The surface that this binder covered was a mixed one, with hydrophobic side chains on strands and charged residues on the nearby loops and helices. It belongs to an FMN-binding protein from Anaeromyxobacter. All the structures we will discuss were computed, so every effect on binding is a prediction, not a measurement.

Here is the target: MARALLMGLATAAALAAGGAAAGEAGPAPAKDEAVVRSAFPGTERVEVRDVLLTDPMVERIERLARARVKERLVTFYTARRGGQVLGYAVIHSHVVRTKRETLLLAFEPDGRIRKVTVLAFLEPQEYRPPERWLRQLEGKGPADRLAVGDDLAPITGATLSARGIAEESRWLLQALRETAGARP

And here is the starting design, a helical minibinder of 68 residues: MDDELIEEIIKFIRKVRKKFGPIESFDNPEFAELVQELNKAIQKKDDKKVKKTLKELKKLYKKLKKKK

## Mutant 1

We begin with M1Y+I10F, and the predicted verdict was an improved binder. In the binder's first helix, Ile10 had rested against the target's Ala22, Gly23 and Asp50. Phe10 kept those neighbors and added Ala21 and Val51, plausibly because such small residues leave room for a ring. At the binder's tip, Tyr1 leaned on the target's Leu52, which methionine had only grazed. The pose also shifted, costing the binder's Arg14 its salt bridge to the target's Asp50, so we cannot credit either mutation alone. Both were carried forward.

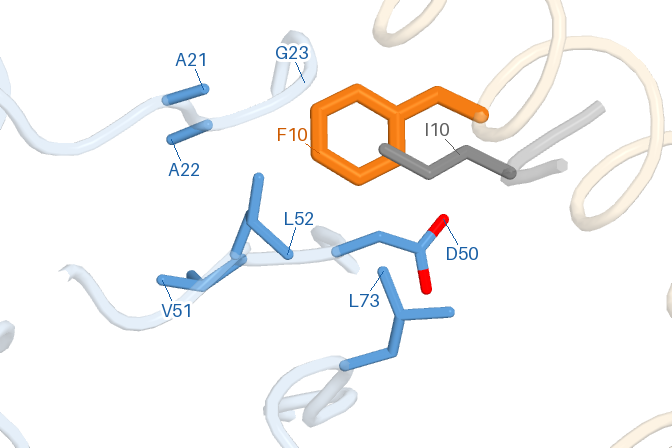
I10F near the target's Ala21, Ala22, Gly23, Asp50 and Val51, with the old side chain gray, the new one orange and target residues blue. Dashes in these pictures mark polar contacts in a single prediction; the text follows the consensus of the predictions, so the two can differ.

## Mutant 2

With F10H+R17L in place, the target was predicted to be engaged far worse than by the best design so far. No reliable pose emerged, so we can only reason from what was removed. Histidine is more polar than the ring it replaced, and leucine cannot reproduce the salt bridges from the binder's Arg17 to the target's Asp32 and Asp50.

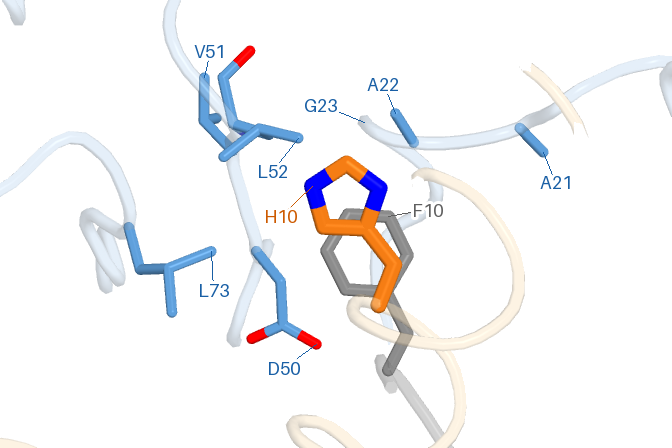
F10H with the target's Ala21, Ala22, Gly23, Asp50 and Val51.

## Mutant 3

Introduced into the binder, E24K+Q43I was a neutral change for predicted binding. In the second helix, Glu24 had sat near the target's like-charged Glu71, and lysine turned that into a salt bridge. In the third helix, Ile43 kept glutamine's contact with the target's Arg72 and added Lys70. These apparent gains do not explain the flat result, and neither mutation was kept.

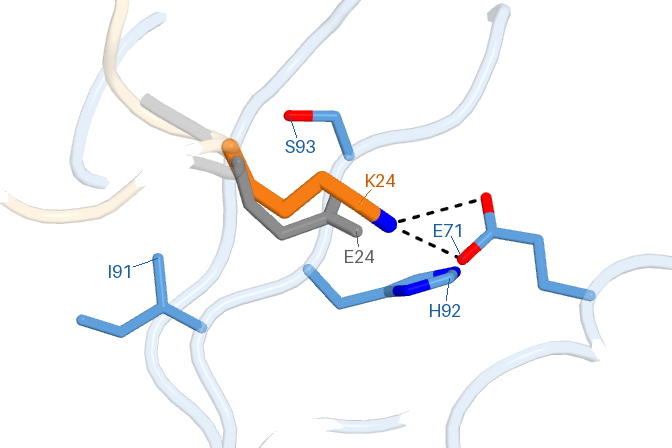
E24K with the target's Glu71, Ile91, His92 and Ser93.

## Mutant 4

For P22Q+D27S+Q43A, the computed verdict was a better binder. Gln22, in the second helix, stayed against the target's Ile91 and gained a backbone hydrogen bond to Asp32; unlike proline, glutamine has a backbone NH to offer. Ser27 brushed the target's Ala120 and Leu122, where aspartate had made no lasting contact, and Ala43 still met the target's Arg72. The binder's Glu24 also found a salt bridge to the target's Lys31. The three mutations went forward together, their separate contributions unknown.

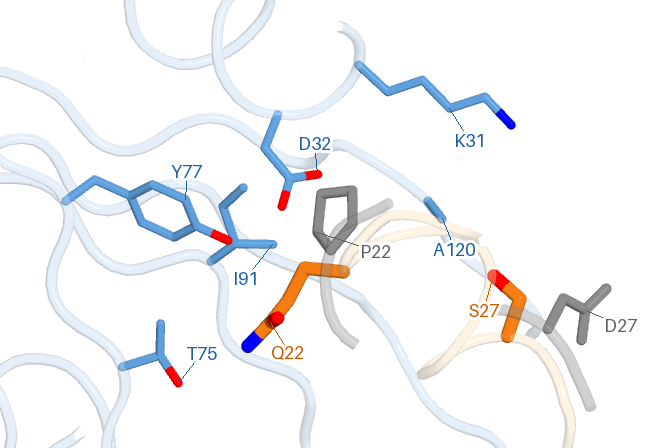
P22Q and D27S with the target's Lys31, Asp32, Ile91 and Ala120.

## Mutant 5

Carrying Q22N+F26N+A43K, the binder was expected to hold the target less well than the best design so far. Asn22 added a hydrogen bond to the target's Tyr77, but Asn26 gave up phenylalanine's packing on His92 and Ser93. Lys43 made hydrogen bonds but brought its positive charge near the target's Arg68. Lost packing and repulsion may have outweighed the new bonds.

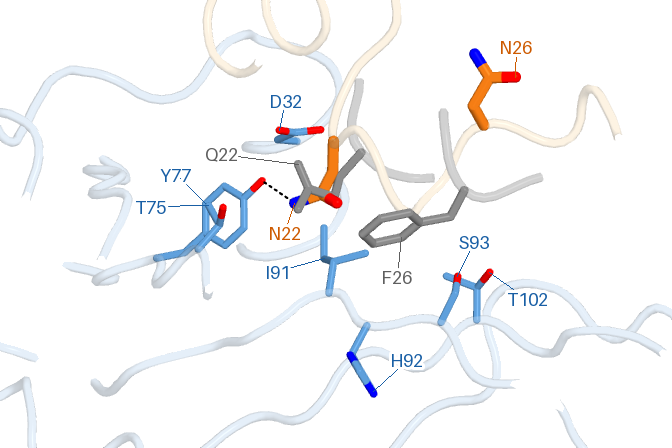
Q22N and F26N with the target's Asp32, Tyr77, Ile91, His92 and Ser93.

## Mutant 6

E24Q+K45E was a setback for modeled binding. The binder's Gln24 reduced the salt bridge with the target's Lys31 to a hydrogen bond. In the loop after the third helix, Lys45 had paired with the target's Asp55, and glutamate now set two negative charges together. Losing both ion pairs probably mattered more than removing Lys45's positive charge from beside the target's Arg72.

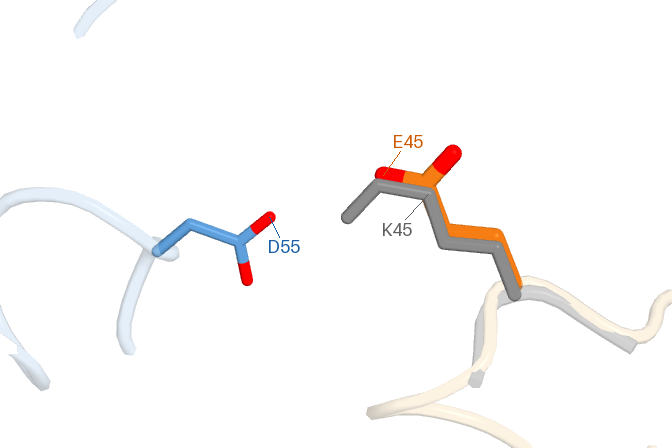
K45E with the target's Asp55.

## Mutant 7

Next came Q22N+I42F, predicted to be an impaired binder. Asn22 again bonded to the target's Tyr77. In the third helix, Phe42 kept isoleucine's contact with the target's Arg72 but traded Leu73 for Leu52. As in the other Asn22 mutant, the binder's Ile23 left the target's Leu119 and its Glu24 left Lys31. That casts suspicion on the shorter side chain, though it was never tested alone.

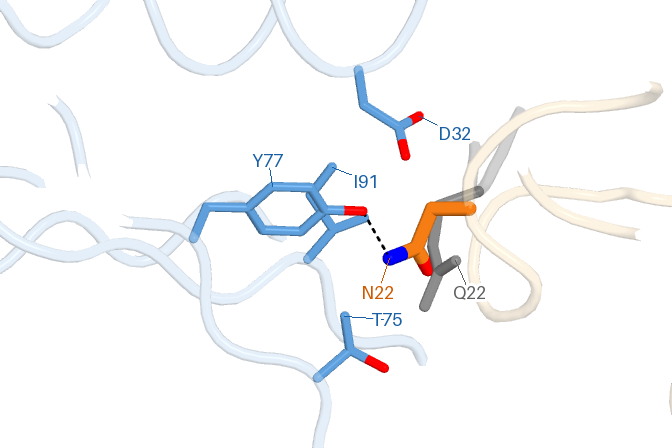
Q22N with the target's Asp32, Thr75, Tyr77 and Ile91.

## Mutant 8

With I9L+R17L, predicted engagement fell far below that of the best design so far. The binder's Leu9 met the target's Leu73 just as isoleucine had. Arg17, however, had lain along the target's Pro29 and Val48 and paired with Asp50, whereas leucine made only glancing contacts. Both mutants containing R17L fared very badly, suggesting that this site needs arginine's reach and charge.

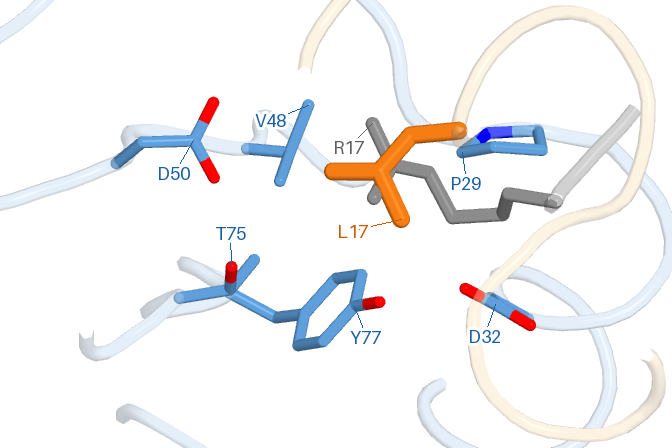
R17L with the target's Pro29, Asp32, Val48 and Asp50.

## Mutant 9

Introducing F10Y+Q36W was a large setback for predicted binding. Tyr10 touched the target's Asp50 and Leu73 but lost Ala21, Ala22, Gly23 and Val51, perhaps because its hydroxyl did not fit there. In the third helix, Trp36 rested on the target's Lys70, abandoning glutamine's hydrogen bond to Arg100. Either loss could have been responsible.

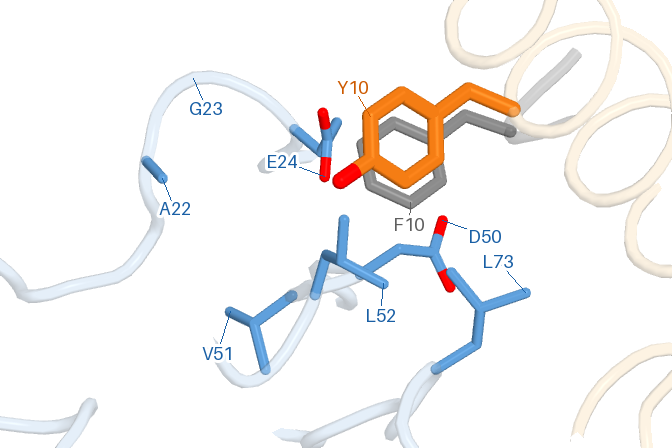
F10Y with the target's Ala22, Gly23, Asp50, Val51 and Leu73.

## Mutant 10

For I23L+F26V, the modeled verdict was an improved binder. Leu23 kept isoleucine's contact with the target's Leu119 and also reached Thr102. Val26 gave up phenylalanine's contact with the target's His92 but stayed on Ser93 and made a backbone hydrogen bond to it. The binder's Gln22 also settled onto the target's Thr75 and Tyr77. The pair may have let the second helix sit more snugly against the strands, and both were kept.

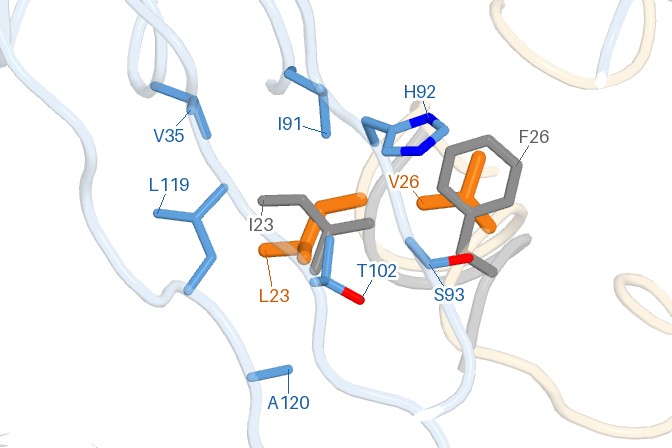
F26V and I23L with the target's His92, Ser93, Thr102 and Leu119.

## Mutant 11

With G21K+A32Y in place, the target was predicted to be bound more weakly than by the best design so far. In the loop before the second helix, Gly21 had skimmed the target's Asp32, while lysine pressed against the like-charged Lys31. In the third helix, Tyr32 added the target's Ser93 to alanine's contact with Arg100, but the binder's Leu23 lost the target's Leu119. Repulsion or extra bulk may have disturbed the fit.

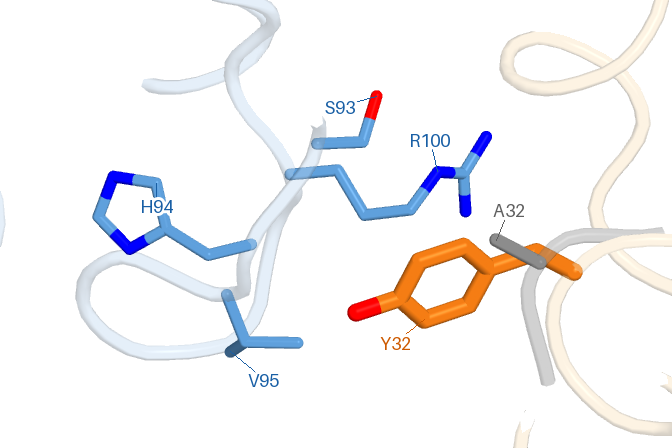
A32Y with the target's Ser93, His94, Val95 and Arg100.

## Mutant 12

Q22F+L23N dealt a large blow to computed binding. Phe22 reached the target's Val35 and Leu119 but surrendered glutamine's contacts with Thr75 and Tyr77. Asn23 lost leucine's hold on the target's Thr102 and Leu119 and merely brushed Lys31. A small polar group is probably a poor match for that site, although the new ring may share the blame.

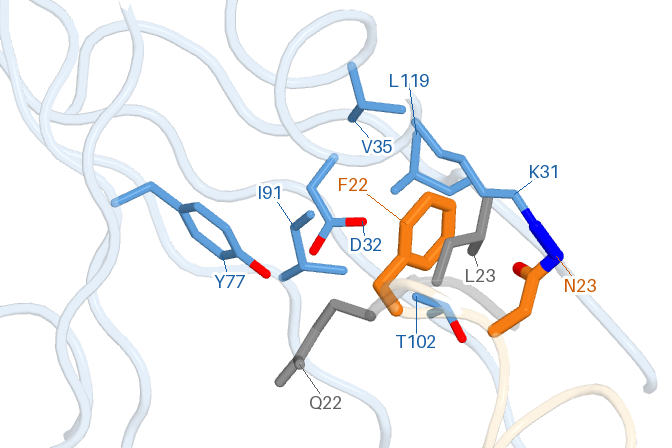
Q22F and L23N with the target's Lys31, Val35, Tyr77, Thr102 and Leu119.

## Mutant 13

The prediction for I13N+L60A was an equivalent binder. In the first helix, Ile13 had only grazed the target's Asp50 and Leu73, and asparagine still grazed Asp50. Position 60, in the fourth helix, made no stable target contact with either side chain. There was apparently little to lose, and the best design so far stood.

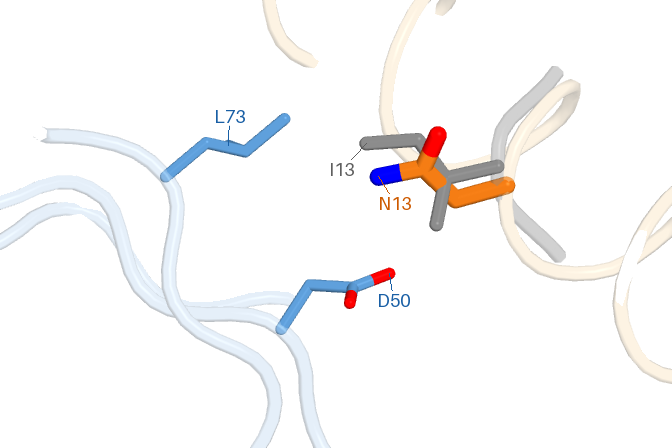
I13N with the target's Asp50 and Leu73.

## Mutant 14

With I13N+V35L, the target was expected to be engaged about as well as by the best design so far. Asn13 remained at the fringe of the target's Asp50 and Leu73, and neither valine nor leucine at the binder's position 35 made lasting contact. Position 13 again looked tolerant, and neither mutation was kept.

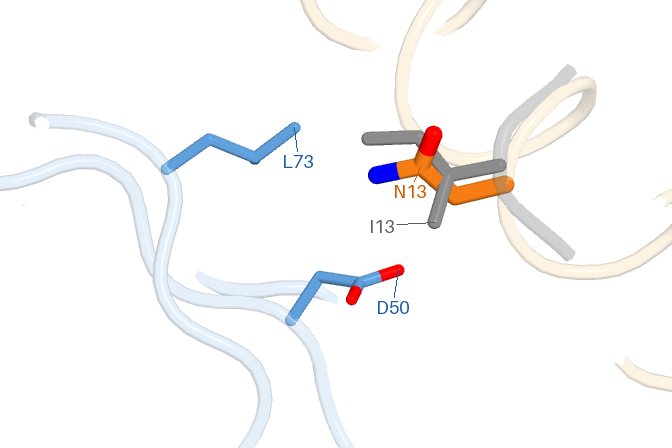
I13N, from the mutant that also carried V35L, with the target's Asp50 and Leu73.

## Mutant 15

Introduced into the binder, F20Y+A32Q was a severe setback for predicted binding. At the end of the first helix, Tyr20 skimmed the target's Lys31 much as phenylalanine had. Gln32 lost alanine's contact with the target's Arg100, and the binder's Gln22 lost its backbone bond to the target's Asp32. These changes only partly explain so large a drop.

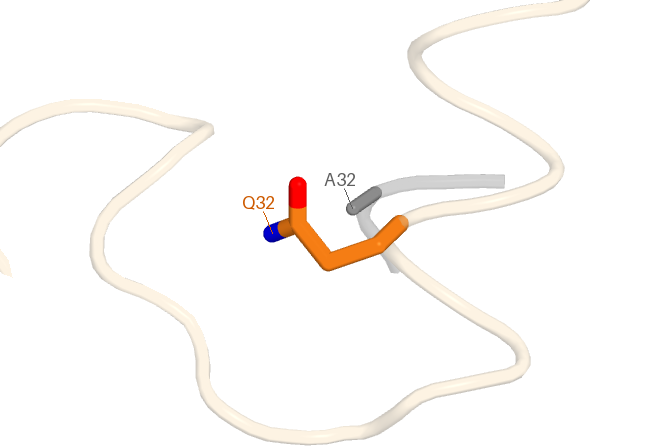
A32Q, with the old binder laid onto the new pose and no target residue close enough to draw.

## The overall result

The best design was mutant 10, which accumulated M1Y, I10F, P22Q, I23L, F26V, D27S and Q43A. It was predicted to bind far better than the starting design, through a confidently modeled interface.

Here is its sequence: YDDELIEEIFKFIRKVRKKFGQLESVSNPEFAELVQELNKAIAKKDDKKVKKTLKELKKLYKKLKKKK

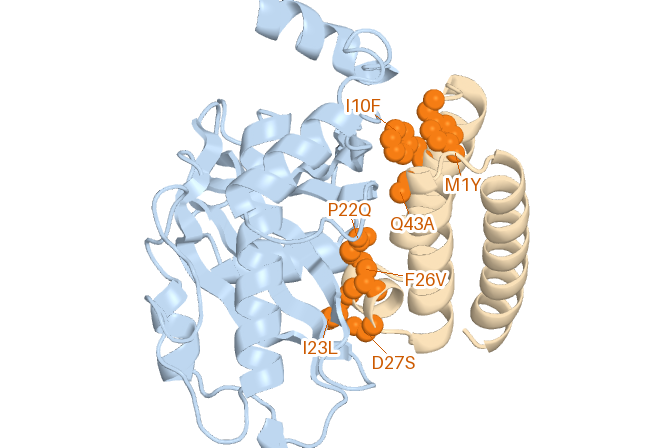
The final complex, with the target pale blue, the binder pale orange and side chains that differ from the start shown as orange spheres.

So what does this target want? Remembering that mutations were always tested in groups, the predictions favor two anchors on the binder's first helix: phenylalanine at 10, against the target's Ala21 to Gly23 and Val51, and arginine at 17, paired with the target's Asp50.

On the second helix, they favor Gln22 against the target's Thr75, Tyr77 and Ile91, hydrophobic Leu23 on the target's Leu119, and compact Val26 on the target's Ser93. Farther along, they favor a small Ala32 and a hydrogen-bonding Gln36 by the target's Arg100, and an aliphatic Ile42 on the target's Leu73. Around these, the binder's acidic Glu24 complemented the target's Lys31, and its basic Lys45 the target's Asp55.

The predictions argue against polar substitutions at binder positions 10, 23 and 26, leucine at 17, larger residues at 32, and like charges beside the target's Lys31, Arg68 or Asp55. Binder positions 13, 35 and 60 appeared to leave some freedom.